A minibinder against a bacterial HEPN domain-containing protein

The target, a bacterial HEPN domain-containing protein: MPAFHEHIAKAQSIERALMNLDDQNADLWDWIAVVAFYAALHWVDAFLATLGRHPLNHRSRGQLVAILPIYGDYVELYVLSRQARYDAGHLERDEAMRARDFLLPQIRQWVQRQISGVP

The starting design, a 71-residue minibinder: MTEDEIRRRVRDALDAFAADPGADEDDFARRLNSLKDELFPQVDDGGDSRLAQVVVEDMLGFIEEALERLR

Computed backbone of the complex, before any changes:
Amino acid sequence: MPAFHEHIAKAQSIERALMNLDDQNADLWDWIAVVAFYAALHWVDAFLATLGRHPLNHRSRGQLVAILPIYGDYVELYVLSRQARYDAGHLERDEAMRARDFLLPQIRQWVQRQISGVP
Amino acid sequence: MTEDEIRRRVRDALDAFAADPGADEDDFARRLNSLKDELFPQVDDGGDSRLAQVVVEDMLGFIEEALERLR
Repeated sequence: MPAFHEHIAKAQSIERALMNLDDQNADLWDWIAVVAFYAALHWVDAFLATLGRHPLNHRSRGQLVAILPIYGDYVELYVLSRQARYDAGHLERDEAMRARDFLLPQIRQWVQRQISGVP
Repeated sequence: MTEDEIRRRVRDALDAFAADPGADEDDFARRLNSLKDELFPQVDDGGDSRLAQVVVEDMLGFIEEALERLR
């Protein structure tokens, strides 16, 4: 399954980049949230690939995720990433850290449990 | 914006950062924040934007290369 493995590799690469963004620098809090969301997106897409699904946009991905236990976490992380990308104000540090340290790990760990037997 | 325009803009930003011998971690962070504000409004289509994903992917490349240069 090339798409499955490609999504796993991408998610891991994005998480490595995320950990290099200095969380003491307020100019980076928005990017921390954006990068955290896209890491989670690839974790979700890896799981969906095991079901033969390959959403190409946020709307169709959201519909697929809506029946999963991670939906609340996914939606909150998505909203934070949109606030970071499109709102005039900056995210607060606590919001960026919640994205990176709580929401993303919740989604990753759930996905990892679902895919633990996939070759 | 198109994928090629995004790629060119991010490349130009990286070249400008690389050409500044005084660039430091604060300059990196300010440039990242500025690019976020410049690029995302031009690619937002209400949450269904392939181009927003292109911005993120290209900017991840920028982040990696710029941080490596700062080491």

The site lay on the target's helices and adjoining loops, with nonpolar and aromatic side chains (I14, L21, L28, W31, V35, Y38, Y86) bordered by charged ones (D22, D30, R85). The binder met it with its second and third helices and the loop between them. All structures and binding outcomes described here were computed, not measured.

The first trial made the mutation F28M in the binder's second helix, where the phenylalanine rested against the target's L21. Predicted binding was weaker. The methionine lay against target L28 instead, and a flexible chain may have filled the space less well than the ring.

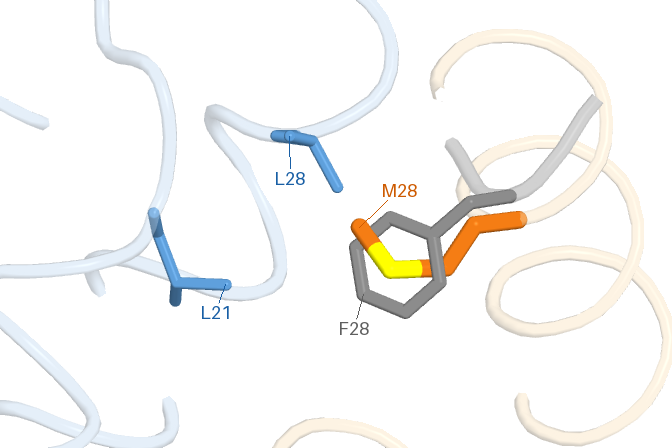
F28M with target L21 and L28, showing the old side chain in gray, the new one in orange and target residues in blue. The close-ups each come from a single predicted structure, whose polar contacts are dashed; the text goes by what most predictions agree on, which may be fewer bonds.

E64F replaced a third-helix glutamate that had no lasting contact with the target. Predicted binding fell sharply. The phenylalanine found no partner either, so the contacts did not explain the loss.

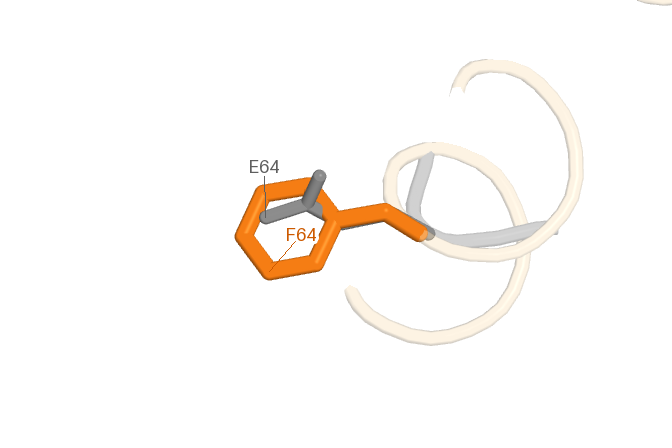
E64F, with no target residue near enough to draw.

Q53D changed a third-helix glutamine that lay against the target's Y38. Predicted binding was stronger, and this design became the running best. The aspartate kept that contact and added hydrogen bonds to target Y38 and H58. Its short carboxylate probably sat well to accept them from the phenol and imidazole groups.

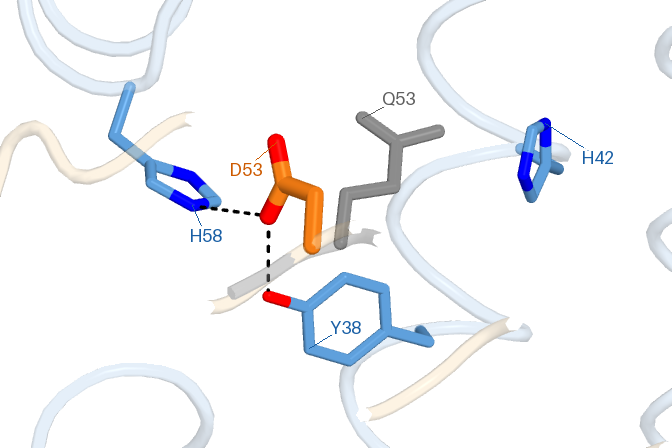
Q53D with target Y38, H42 and H58.

The next trial combined N33T, at a second-helix residue touching the target's D27, with D53M, at the aspartate bonded to Y38 and H58. The pair gave much weaker predicted binding. T33 hydrogen-bonded to the backbone of D27, while M53 touched Y38 without either hydrogen bond. Losing those bonds was a plausible cause, though the mutations were not separated.

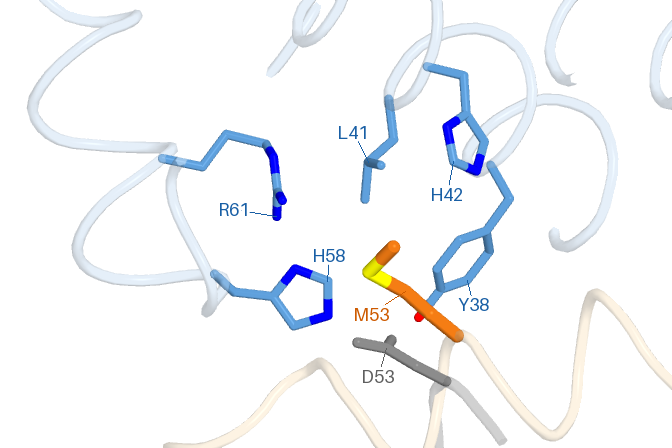
D53M with target Y38, L41, H42, H58 and R61.

V56S altered a third-helix valine nestled against the target's V34 and Y38. Binding was predicted to be far weaker. The serine hydrogen-bonded to Y38 but no longer reached V34, suggesting that a polar bond could not replace the nonpolar fit here.

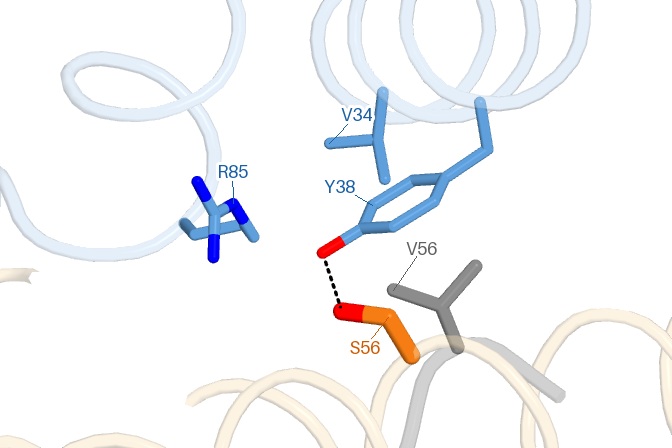
V56S with target V34, Y38 and R85.

Next door, E57I replaced a glutamate that only grazed the target's K10. Predicted binding again weakened greatly. The isoleucine made no stable contact. A lost attraction to the lysine may have contributed, but so faint a contact explained little.

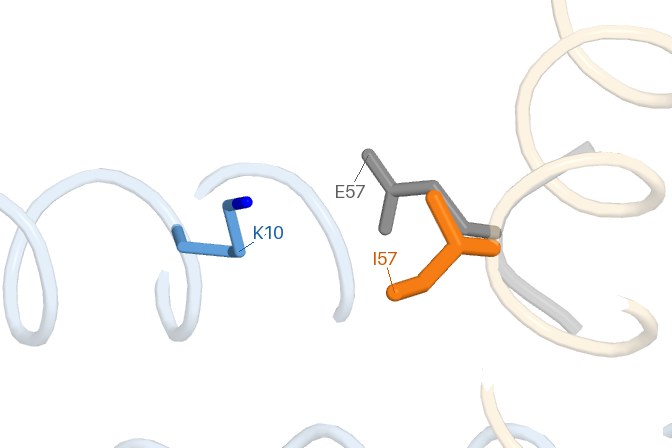
E57I with target K10.

L32R changed a second-helix leucine that pressed against the target's L28 and W31 and hydrogen-bonded to W31 through its backbone. Predicted binding was much weaker. The complex could not be modelled with confidence, perhaps because a long, charged side chain did not suit this nonpolar patch.

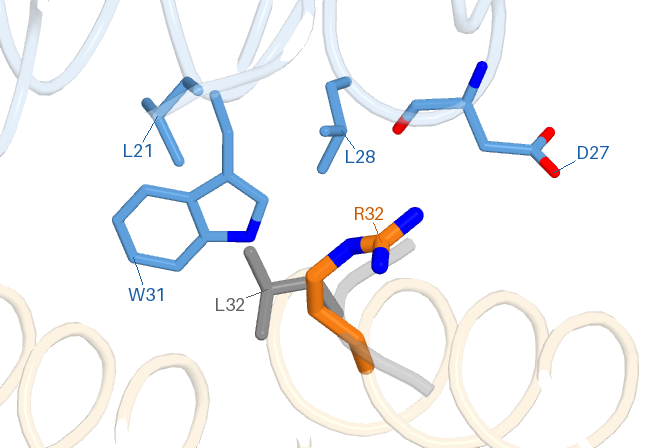
L32R with target L21, D27, L28 and W31.

In the binder's loop, S49A replaced a serine with no regular partner on the target. Predicted binding was essentially unchanged, and the serine was retained. The alanine touched target H58, evidently to little effect.

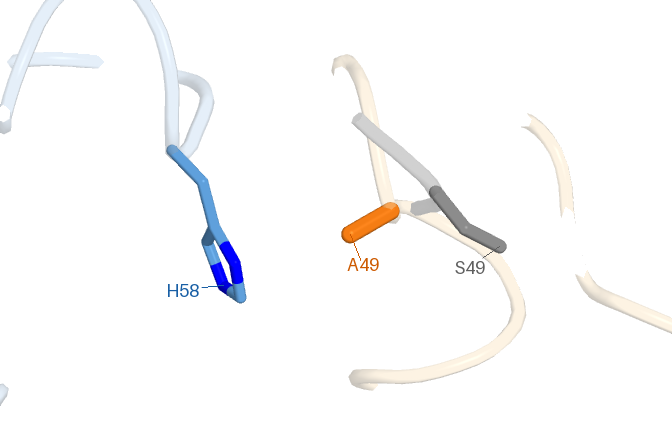
S49A with target H58.

L32Y returned to the leucine seated against the target's L28 and W31. The result was far weaker predicted binding. As with arginine, no reliable arrangement emerged. Both replacements were larger and more polar than leucine, which suggested a tight, nonpolar space.

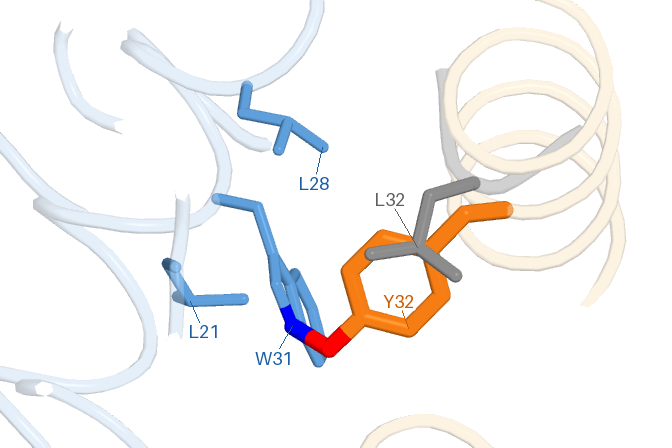
L32Y with target L21, L28 and W31.

A52L enlarged a third-helix alanine that just brushed the target's Y38, R85 and Y86. Predicted binding dropped steeply. The leucine lay against Y38 and R85, but the binder's D53 lost its packing on Y38 and its hydrogen bond to H58. The added bulk probably displaced this neighbor.

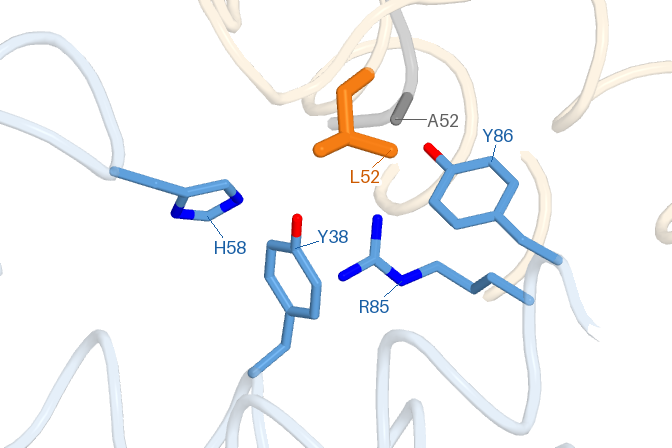
A52L with target Y38, H58, R85 and Y86.

G46D changed a loop glycine at the fringe of the target's R82. Predicted binding stayed about level, and the mutation was not kept. D46 made no lasting contact. The binder's D45 gained a salt bridge to R82 while D53 lost its bond to H58, changes that may have offset each other.

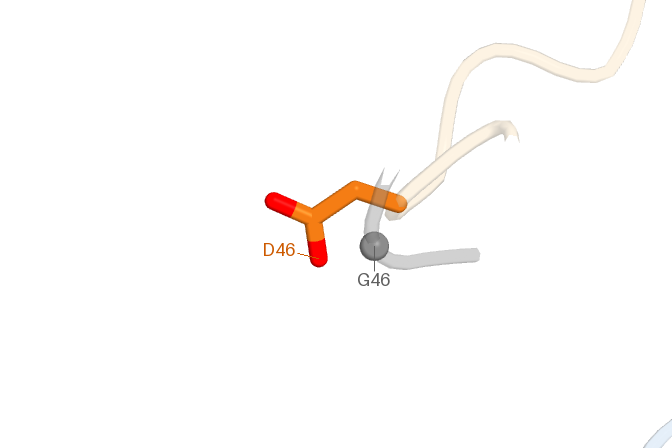
G46D, with no target residue near enough to draw.

D48Q replaced a loop aspartate that touched the target's N57 and hydrogen-bonded to the backbone of H58. There was little change in predicted binding, so the running best stood. The glutamine made a backbone hydrogen bond with N57 and leaned on target R59, apparently an even exchange.

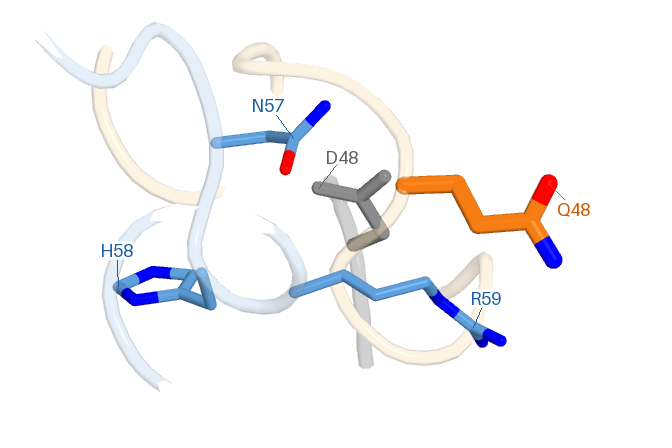
D48Q with target N57, H58 and R59.

A29I enlarged a second-helix alanine facing the target's L28. Predicted binding weakened. The isoleucine still met L28, but the binder's L32, K36 and I63 lost packing on target L28, D30 and L21, respectively. The larger side chain may have nudged the binder out of place.

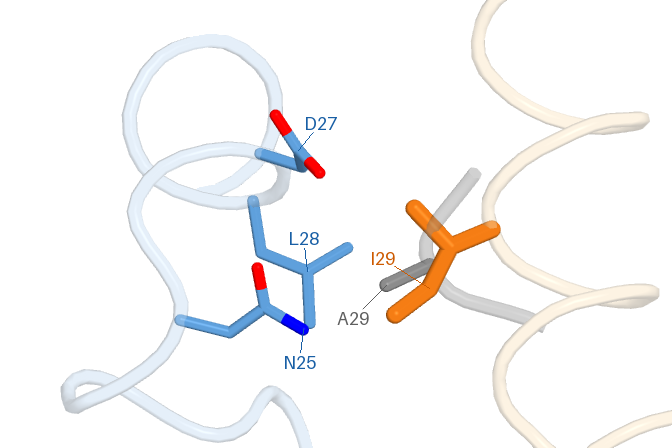
A29I with target N25, D27 and L28.

D53T revisited the aspartate that hydrogen-bonded to the target's Y38 and H58. Much weaker binding was predicted. The threonine scarcely reached Y38 and made neither bond, so being small and polar seemed insufficient.

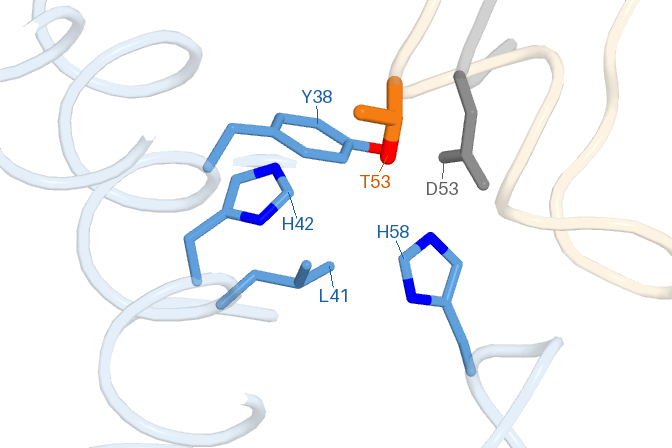
D53T with target Y38, L41, H42 and H58.

E25D and A29L were made together in the second helix, where the glutamate skimmed the target's N25 and the alanine touched L28. Predicted binding was far weaker. D25 had no stable partner, and L29 stayed on L28 while the binder's L32 and K36 lost contacts. Crowding at position 29 would fit the isoleucine result, but E25D could also have contributed.

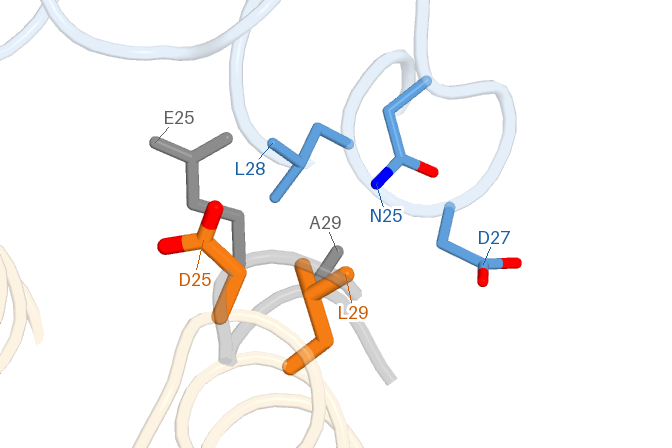
A29L and E25D with target N25, D27 and L28.

G47P and A66G were also paired. The loop glycine had a backbone hydrogen bond with the target's Y78, and the third-helix alanine had no regular contact. Predicted binding became stronger, and both mutations entered the running best. P47 lay against target R59 and made backbone-to-backbone hydrogen bonds with H58 and R59, while G66 remained without a partner. The binder's E25 gained contacts with target D22, N25 and L28, although L32 and K36 lost some of theirs. Proline restricts the backbone and may have held the loop in a favorable shape, but neither mutation was tested alone.

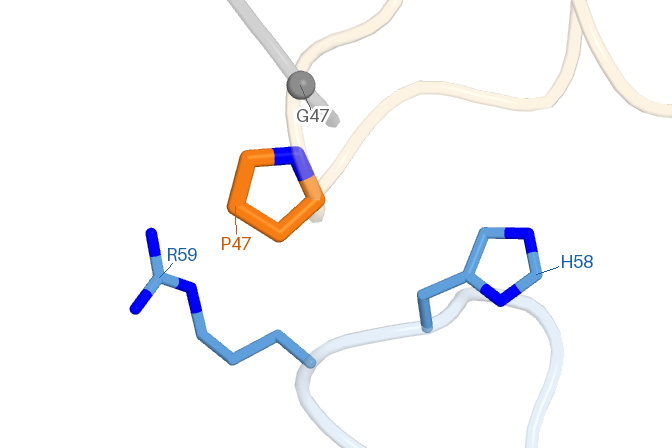
G47P with target H58 and R59, with the old binder laid onto the new pose.

D53Q restored the original glutamine in place of the aspartate, which now both touched and hydrogen-bonded to the target's Y38 and H58. Predicted binding suffered a large drop. The glutamine merely rested on Y38. As with methionine and threonine, the hydrogen bonds were gone, supporting the inference that the carboxylate mattered.

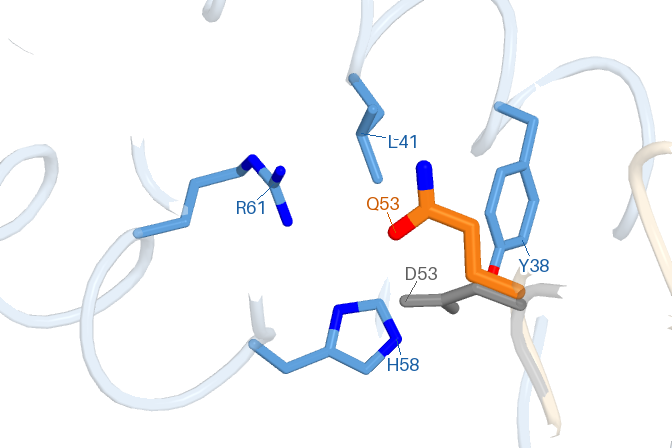
D53Q with target Y38, L41, H58 and R61.

V10I changed a first-helix valine that made no steady contact with the target. Predicted binding hardly moved, and the valine stayed. The isoleucine likewise had no partner, though the binder's L32 regained its backbone hydrogen bond to target W31.

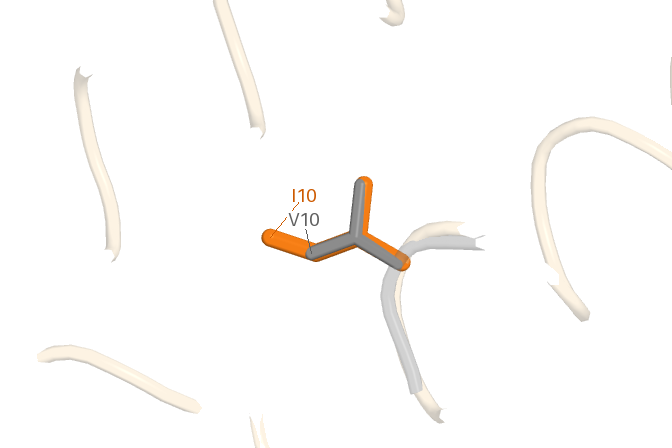
V10I, with no target residue near enough to draw.

The best design overall carried G47P, Q53D and A66G. Its interface was modelled with confidence, and its predicted binding was stronger than that of the starting design.

Its sequence was: MTEDEIRRRVRDALDAFAADPGADEDDFARRLNSLKDELFPQVDDGPDSRLADVVVEDMLGFIEEGLERLR

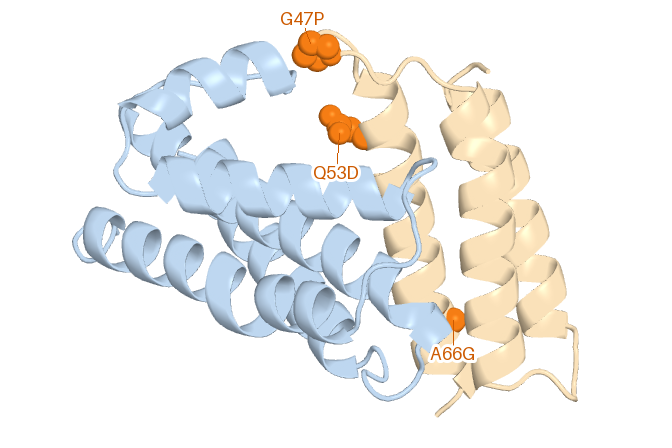
The final complex, with the target in pale blue, the binder in pale orange and the side chains that differ from the start as orange spheres.

The predictions favored a close nonpolar fit with well-placed polar groups beside it. The clearest polar preference was for aspartate at binder position 53, hydrogen-bonded to the target's Y38 and H58. Among the residues tried, they also favored phenylalanine at 28 against target L21 and L28, leucine at 32 against W31, and valine at 56 against V34 and Y38. Proline at 47, beside target H58 and R59, was favored in combination with glycine at 66.

Other contacts went untested by mutation. The binder's F40, M59 and I63 lay against target W31, L60 met I14 and V35, and K36 formed a salt bridge with D30.

The predictions argued against enlarging the binder's alanines at 29 and 52, placing larger or more polar groups at 32, or putting serine at 56. They also disfavored replacing the glutamates at 57 and 64 with nonpolar residues, for reasons the contacts left unclear. The mutations tried at 10, 46, 48 and 49 made little difference to predicted binding.